Substitutions in a nanobody designed against a DUF1496 domain-containing protein

Target, a DUF1496 domain-containing protein from Cyanophyceae: MAHTRSLPELFLLIPLSLMLTSDAVRAKGFNHAQTFESSATTRLAQASSRDRGFVLPSKNIYCLVEAPEPEITYLRCEIVSGLNPMPPRPTQDPCELDWGGGLVLPQRGKAQPLCAGDTIRASYPTLNYGNTWKREGFTCQASTSGLTCTNTSGNKMFLSRKRWSVY

Starting nanobody (VHH): QVQLVESGGGLVQAGGSLRLSCAASGFISDRSIMWWYRQAPGKEREWVAAIIRSLRLSWYADSVKGRFTISRDNAKNTVYLQMNSLKPEDTAVYYCNVRNYDDSGTESNYWGQGTQVTVSA

Backbone model:
């Protein structure tokens, strides 16, 4: 991680630095063969990412572990019926996107209501009631009363049509 | 095609405070991760703080936790790093970074040119 010389990030970030990544040196985005190879790699990672998500049987709750970076891993859960009760929008740093469509739980720390302009809803495996799902340090248990997820620091979130909580 | 311009660096005595700003030009998606990194002389660049705009979640390196706060002003397309209780070991060039993702998940990565922070004993 710290050993990267930030090679991939540096060479992808600054226009001049992009030239030094092996994939970028293959004229990433400037050659269909290089772009296609990168797209195929992205598709394989995306297929693995679908295994990082689930949906409850009623299709009201969808969850996905997103890990765009090693330091940045979180469980994002969306609830189609919306959070009930709807949490108030924060007055400091207000959400300018859609509010209250779910919760996000970091690997450590408390969950917070979701502020998002997109959705994670997709075809994921079903997490049947009574079953437990574990991935990337998250443990989620599905029941007919709702979904409970716990992170590595012991913080929890609960989602159901009738109520939600974070602790 | 995002350009990042940092500002707010300078010389400050230990125990003091500075607020860094990173103004972004161009499109930044709601899934983007905005970072502050730093690089002290003779050391590798290290991450300091990160924020995902839409999730209102922030991450901090252990060395700055409780002293630094990352935040964002969406209207100004700007990310901030509030640095309190500064120590001489915080002396470094601080870099803003945006890892931007489009709707298809294609990643773009942008760096600013850096701003010097010097903390005198």
């Amino acid at each position: 991680m710290a050993h990267t010389r930030s090679l991939p990030e540096l060479f992808l970030l600054i226009p001049l630095s992009l030239m030094l990544t092996s994939d970028a040196v293959r004229a990433k985005g400037f050659n269909h063969a290089q772009t296609f190879e990168s797209s195929a790699t992205t598709r394989l990672a995306q297929a693995s990412s679908r295994d990082r998500g689930f949906v409850l049987p009623s299709k009201n709750i969808y969850c996905l572990v997103e890990a765009p970076e090693p330091e940045i891993t979180y469980l994002r859960c969306e609830i189609v019926s919306g959070l009930n009760p709807m949490p108030p929008r924060p007055t400091q740093d207000p959400c300018e996107l859609d509010w209250g469509g779910g919760l996000v739980l970091p690997q450590r720390g408390k969950a917070q209501p979701l502020c998002a302009g997109d959705t994670i809803r997709a075809s994921y495996p079903t997490l049947n009631y009574g079953n437990t799902w574990k991935r990337e340090g998250f443990t989620c248990q599905a029941s007919t009363s709702g979904l409970t997820c716990t992170n590595t620091s012991g913080n929890k979130m609960f989602l159901s049509r009738k109520r939600w909580s974070v602790y | 095609q995002v350009q990042l311009v940092e500002s707010g660096g300078g010389l400050v005595q230990a125990g003091g405070s500075l607020r860094l700003s990173c103004a972004a030009s161009g499109f930044i998606s709601d899934r983007s991760i905005m970072w502050w990194y730093r690089q002290a002389p003779g050391k590798e660049r290290e991450w300091v703080a990160a924020i995902i705009r839409s999730l209102r979640l922030s991450w901090y390196a252990d060395s700055v936790k409780g002293r630094f706060t990352i935040s964002r002003d969406n209207a100004k397309n700007t990310v901030y790093l509030q640095m309190n209780s500064l120590k001489p070991e915080d002396t470094a060039v601080y870099y803003c970074n945006v890892r931007n993702y489009d709707d298809s998940g294609t990643e773009s990565n942008y760096w600013g040119q850096g701003t010097q922070v010097t903390v005198s004993a």

The site combined a largely hydrophobic patch (target Pro68, Ile72, Tyr74, Val104 and Pro106) with acidic loop residues (target Glu69, Glu71, Asp93 and Asp118). All structures and binding outcomes were computational predictions, not measurements. Numbering is sequential along each chain, and residues belong to the binder unless assigned to the target. Each design was built from and compared with the reference, meaning the best design up to that point.

Design 1 had tyrosine in place of Ser54, isoleucine in place of Leu55, lysine in place of Leu57 and threonine in place of Ser104, which greatly weakened predicted affinity. Tyr54 gained a hydrogen bond to target Tyr74. However, Leu57 had covered target Val104, Pro106 and Gln112, whereas lysine reached only the proline, suggesting that a charged side chain suited this surface poorly. The starting nanobody remained the reference.

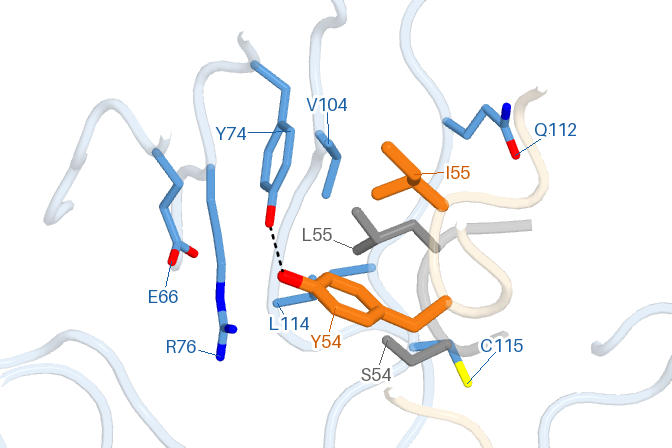
Tyr54 and Ile55 with target Tyr74, Val104 and Leu114, showing old side chains in gray, new ones in orange and target residues in blue. These views use one predicted model apiece and draw its polar contacts as dashes; the text follows the consensus of the predictions, so the two can differ.

With arginine in place of both Thr106 and Glu107, the predicted affinity of design 2 rose above the reference. In CDR3, Glu107 had lain near the like charge of target Glu69, and Arg107 formed a salt bridge with it. Turning repulsion into attraction was the likeliest explanation, although Arg106, which made no lasting contact, was not tested separately. This design became the reference.

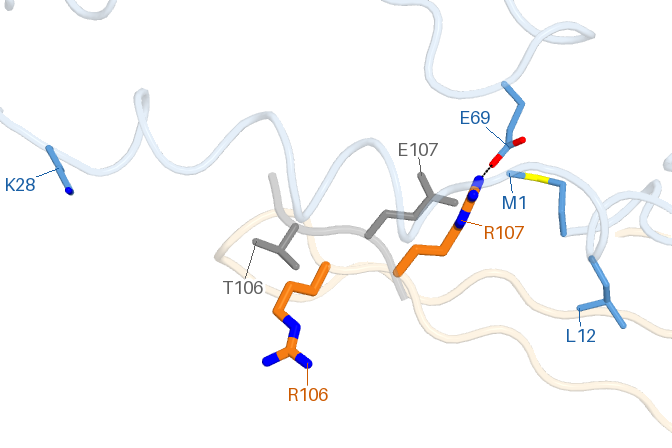
Arg106 and Arg107 with target Glu69, Met1, Leu12 and Lys28.

In design 3, alanine in place of Ser32 and isoleucine in place of Leu55 appeared neutral for computed binding. Ile55 kept the contact with target Tyr74 and added target Val104, while position 32 stayed unengaged. The extra packing brought no evident benefit, and the reference was unchanged.

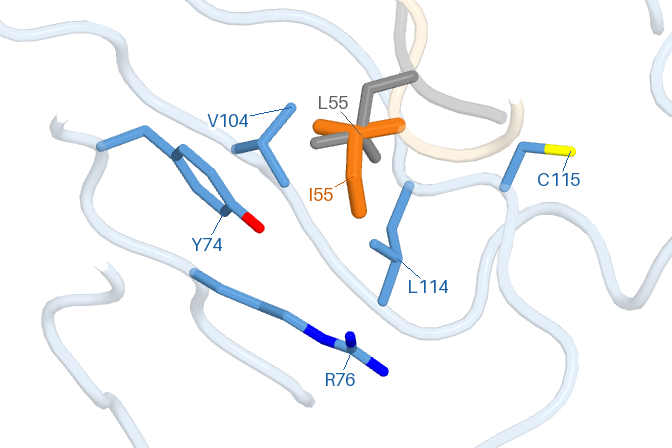
Ile55 in place of leucine, with target Tyr74 and Val104.

Design 4 put lysine in place of both Arg53 and Arg56, isoleucine in place of Leu55 and aspartate in place of Asn109. Predicted binding was impaired. Lys56 preserved the salt bridge to target Asp93 but lost the arginine's packing against target Pro90, Trp99 and Gln112, and the nanobody bound in a different pose. Charge alone may have been insufficient here, though the new pose complicated attribution. The substitutions were dropped.

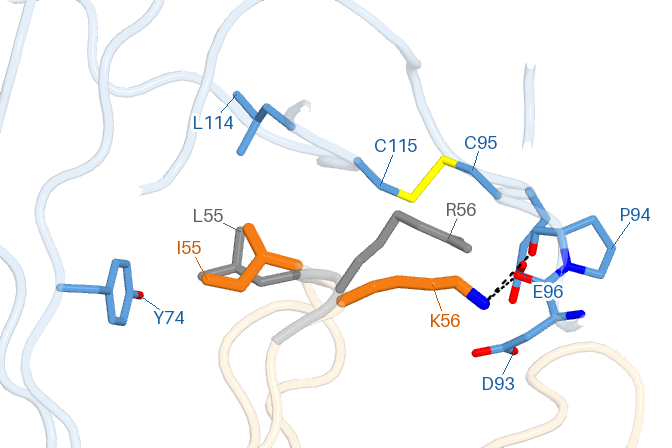
Lys56 and Ile55 with target Tyr74, Asp93 and Pro94, with the old binder superposed on the new pose.

Design 5, with lysine in place of Arg31 and threonine in place of Ser108, seemed no different as a binder in the modelled complex. Lys31 kept the salt bridge to target Asp118 and lost the one to target Glu66, but also escaped the like charge of target Arg76. These effects may have cancelled. Design 2 remained the reference.

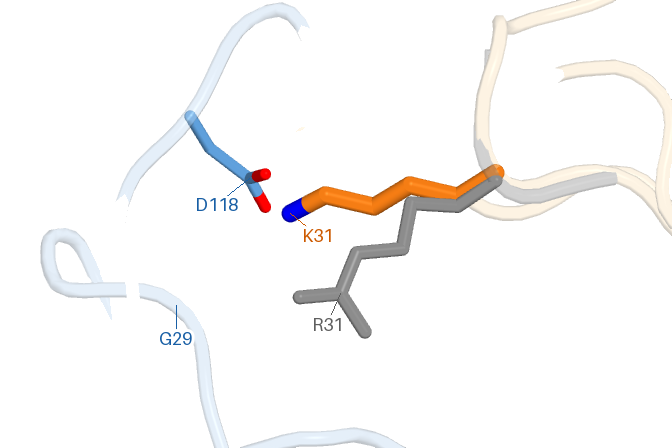
Lys31 with target Gly29 and Asp118, with the old binder superposed on the new pose.

As a result of alanine in place of Ser32, isoleucine in place of Leu55, threonine in place of Ser58 and lysine in place of Arg99, design 6 gained predicted affinity. Ile55 again reached target Val104, while Arg56 gained packing against target Asp93 and Leu57 against target Gln112. The neutral design 3 suggested that Thr58, Lys99 or both were needed. Their own contacts did not explain why, since Thr58 had no stable partner and Lys99 touched target Glu69 without the former salt bridge. All four substitutions entered the reference.

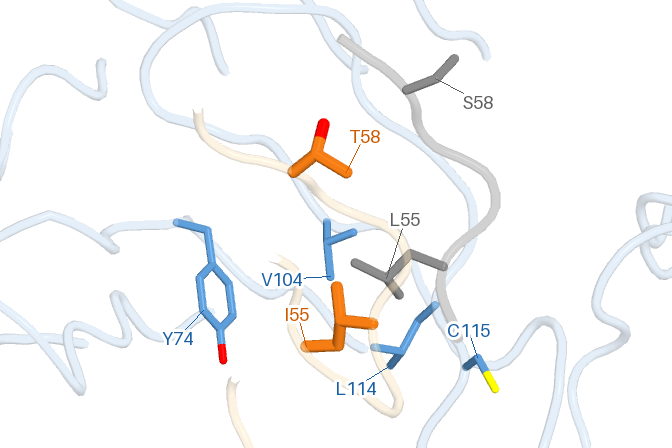
Ile55 and Thr58 with target Tyr74, Val104 and Leu114.

Tryptophan in place of Arg31 and tyrosine in place of Leu57 sharply weakened the predicted affinity of design 7, which was set aside. Trp31 rested against target Asp118 but could not pair with its charge. Tyr57 hydrogen-bonded to the backbone of target Lys110 but left target Tyr74 and Val104. Either loss could have outweighed the new bond.

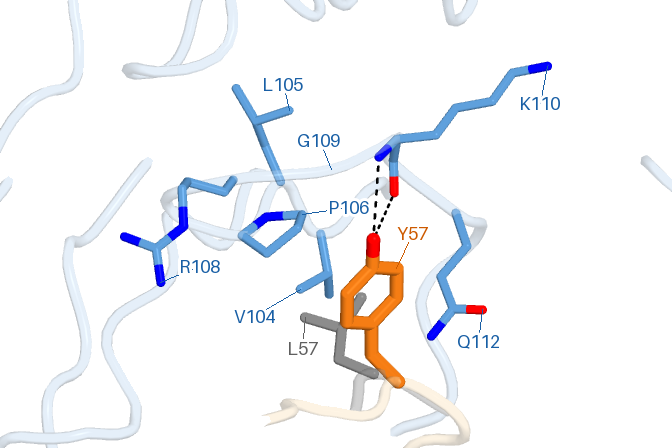
Tyr57 in place of leucine, with target Val104, Pro106, Lys110 and Gln112.

With histidine in place of Trp35 and glutamate in place of Leu57, the computed affinity of design 8 sank far below the reference. The broad indole of Trp35 had spanned target Glu69, Glu71 and Ile72, and histidine touched only the first. Glu57 retained only target Pro106. Reduced packing at both positions probably contributed, and neither substitution was kept.

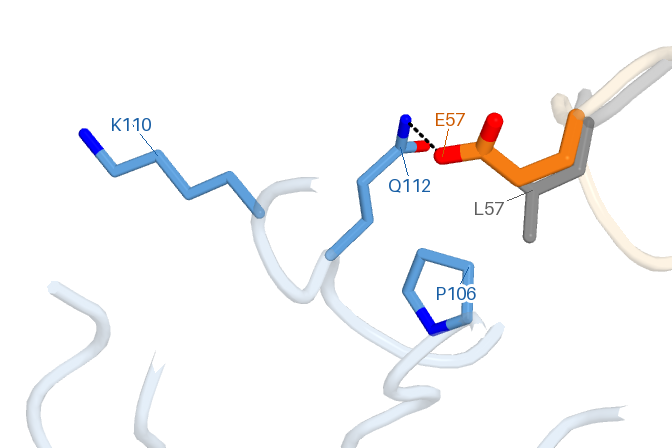
Glu57 with target Pro106, Lys110 and Gln112, with the old binder superposed on the new pose.

In design 9, lysine in place of Arg56 and arginine in place of Lys99 appeared to compromise predicted binding severely. Lys56 kept the salt bridge to target Asp93 and added hydrogen bonds, but lost target Pro90. Arg99 regained its salt bridge to target Glu69. The contacts did not readily explain so large a decline, and the reference stood.

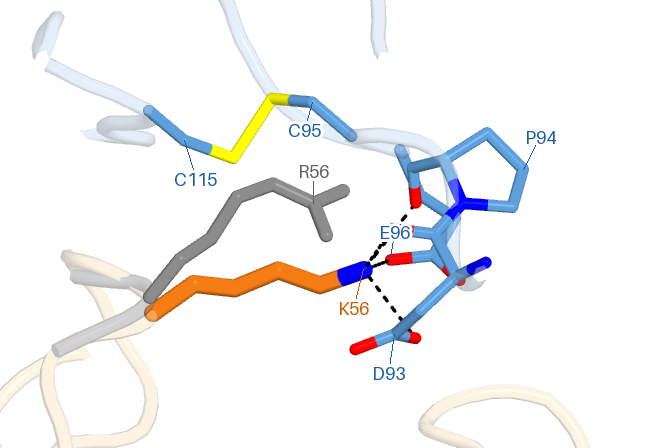
Lys56 with target Asp93 and Pro94, with the old binder superposed on the new pose.

Design 10 introduced serine in place of Arg56 and phenylalanine in place of Leu57. A large impairment of modelled binding followed. Short, uncharged serine gave up the salt bridge and hydrogen bond to target Asp93, along with packing against target Pro90. Phe57 kept most of the leucine's partners, exchanging target Tyr74 for target Ala111. Position 56 was thus the more apparent cause, and both substitutions were discarded.

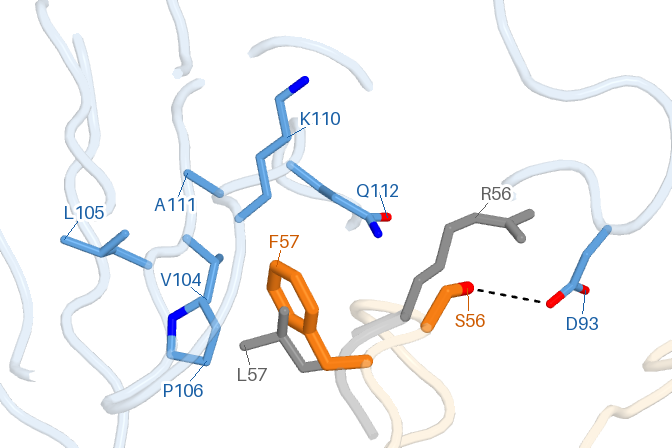
Ser56 and Phe57 with target Asp93, Val104, Pro106 and Ala111.

Design 11, with lysine in place of Arg56, arginine in place of Lys99 and glycine in place of both Asp103 and Arg106, was modelled as a far weaker binder and was not retained. As in design 9, Lys56 held target Asp93 but lost target Pro90, and a new backbone hydrogen bond to target Cys115 evidently did not compensate. The glycines replaced residues without stable contacts, though they may have loosened CDR3.

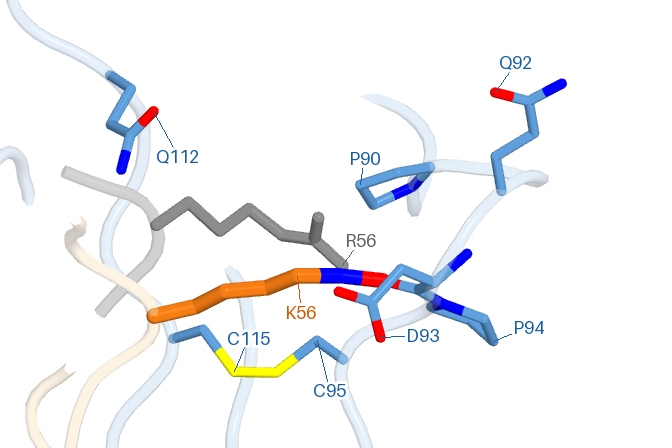
Lys56 in place of arginine, with target Pro90, Asp93, Gln112 and Cys115.

As a result of arginine in place of both Ser54 and Lys99, design 12 lost much predicted affinity. Ser54 had only grazed target Leu97 and Cys115. Arg54 formed salt bridges with target Glu66 and Asp118 but approached the positive target Arg76, and Ile55 lost target Val104. Bulk or repulsion at position 54 may have offset the new bridges, although Arg99 could also have contributed. The reference was unchanged.

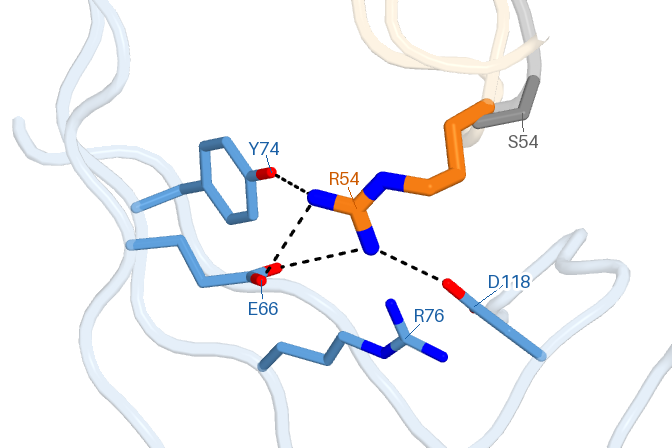
Arg54 with target Glu66, Tyr74, Arg76 and Asp118, with the old binder superposed on the new pose.

Tryptophan in place of Ile52 and isoleucine in place of Ser54 greatly weakened the expected affinity of design 13, which was dropped. Trp52 kept target Tyr74 and added target Pro68, and Ile54 settled against target Leu97, while Arg56 lost its packing against target Asp93. The larger side chains may have displaced CDR2 from a better fit.

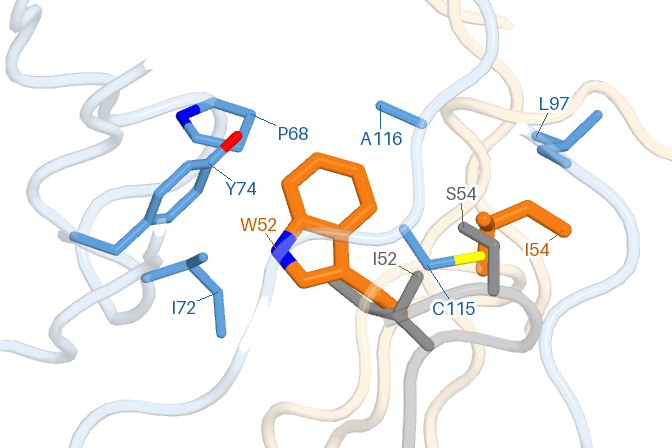
Trp52 and Ile54 with target Pro68, Tyr74 and Leu97.

Design 14 had asparagine in place of both Trp35 and Arg106, serine in place of Leu57 and valine in place of Arg107. Its predicted affinity fell far below the reference. Small, polar Asn35 and Ser57 scarcely reached the surfaces their predecessors had covered, and Val107 lost the salt bridge to target Glu69. Lys99 took up that pairing, apparently without making good the combined losses. Nothing was carried forward.

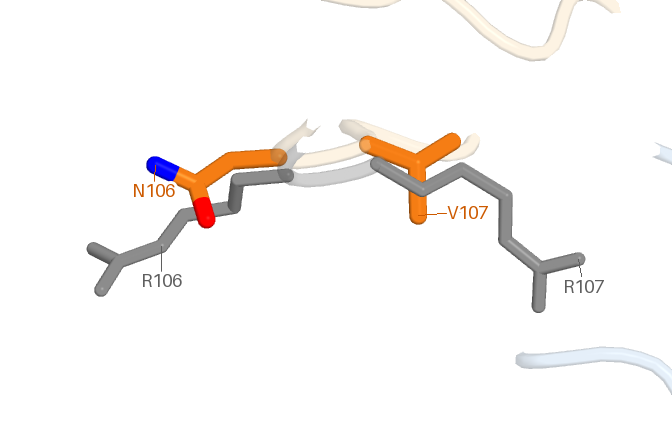
Asn106 and Val107, with the old binder superposed on the new pose and no target residue near enough to draw.

In design 15, tryptophan in place of Ile52 and valine in place of Ser54 appeared to compromise computed binding heavily. Trp52 extended beyond target Tyr74 to target Pro68 and Ile72, and Val54 met target Leu97. These added contacts did not explain the result, but the parallel with design 13 suggested limited room at one or both positions. The reference stood.

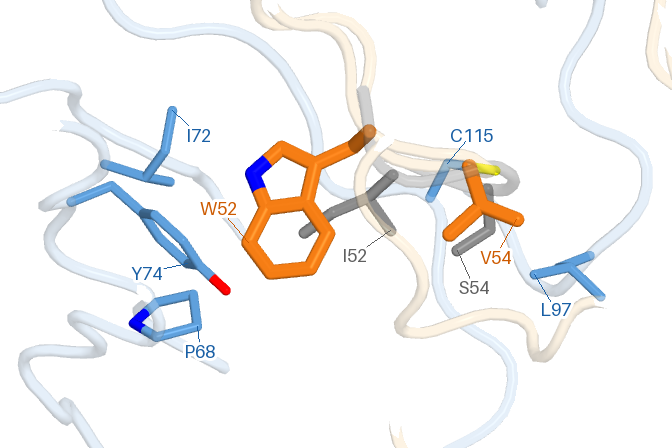
Trp52 and Val54 with target Pro68, Ile72, Tyr74 and Leu97.

Design 16 put threonine in place of Ile52, glutamine in place of Leu57, tyrosine in place of Lys99 and phenylalanine in place of Tyr101. Predicted binding was greatly impaired. Thr52 only brushed target Tyr74, and Gln57 lost it altogether. Target Glu69 lost both its contact with Lys99 and its hydrogen bond from Tyr101, whose hydroxyl phenylalanine lacks. Hydrophobic and polar losses probably both contributed, and the design was set aside.

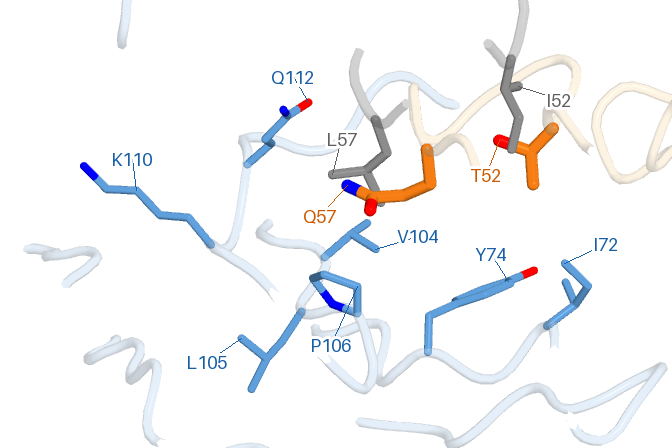
Thr52 and Gln57 with target Tyr74, Val104 and Pro106.

Design 6 was the best overall, with a confidently modelled interface and far better predicted binding than the start. It carried Arg106 and Arg107 from design 2, together with Ala32, Ile55, Thr58 and Lys99.

Final nanobody: QVQLVESGGGLVQAGGSLRLSCAASGFISDRAIMWWYRQAPGKEREWVAAIIRSIRLTWYADSVKGRFTISRDNAKNTVYLQMNSLKPEDTAVYYCNVKNYDDSGRRSNYWGQGTQVTVSA

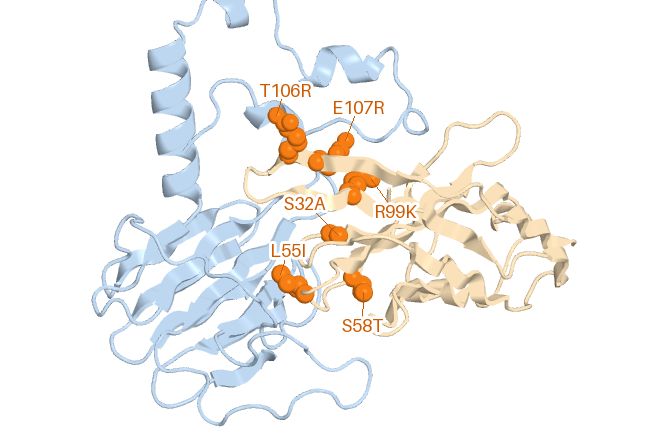
The final complex, with the target in pale blue, the binder in pale orange and side chains that differ from the start as orange spheres.

Overall, the predictions favored hydrophobic packing accompanied by positive charges facing the target's acidic loops. Ile33, Trp35, Trp47 and Trp59 covered the target between Pro68 and Tyr74, with a large aromatic side chain preferred at position 35. Medium-sized aliphatic residues at positions 52, 55 and 57 suited the surface formed by target Tyr74, Val104 and Pro106. Arginine was favored at position 56, where it paired with target Asp93, as did framework Arg72, and also lay against target Pro90. Either arginine or lysine at position 31 served target Asp118, while target Glu69 was best met by Arg107, Lys99 and the hydrogen bond from Tyr101.

The predictions disfavored designs with an acid at position 107, anything larger than serine at 54, tryptophan at 52, or any tested replacement of Trp35, Arg56 or Leu57. Because substitutions always came in groups, these preferences remained inferences. Additional contacts alone did not ensure a predicted gain, and the favored designs kept the central side chains close to their original size and character.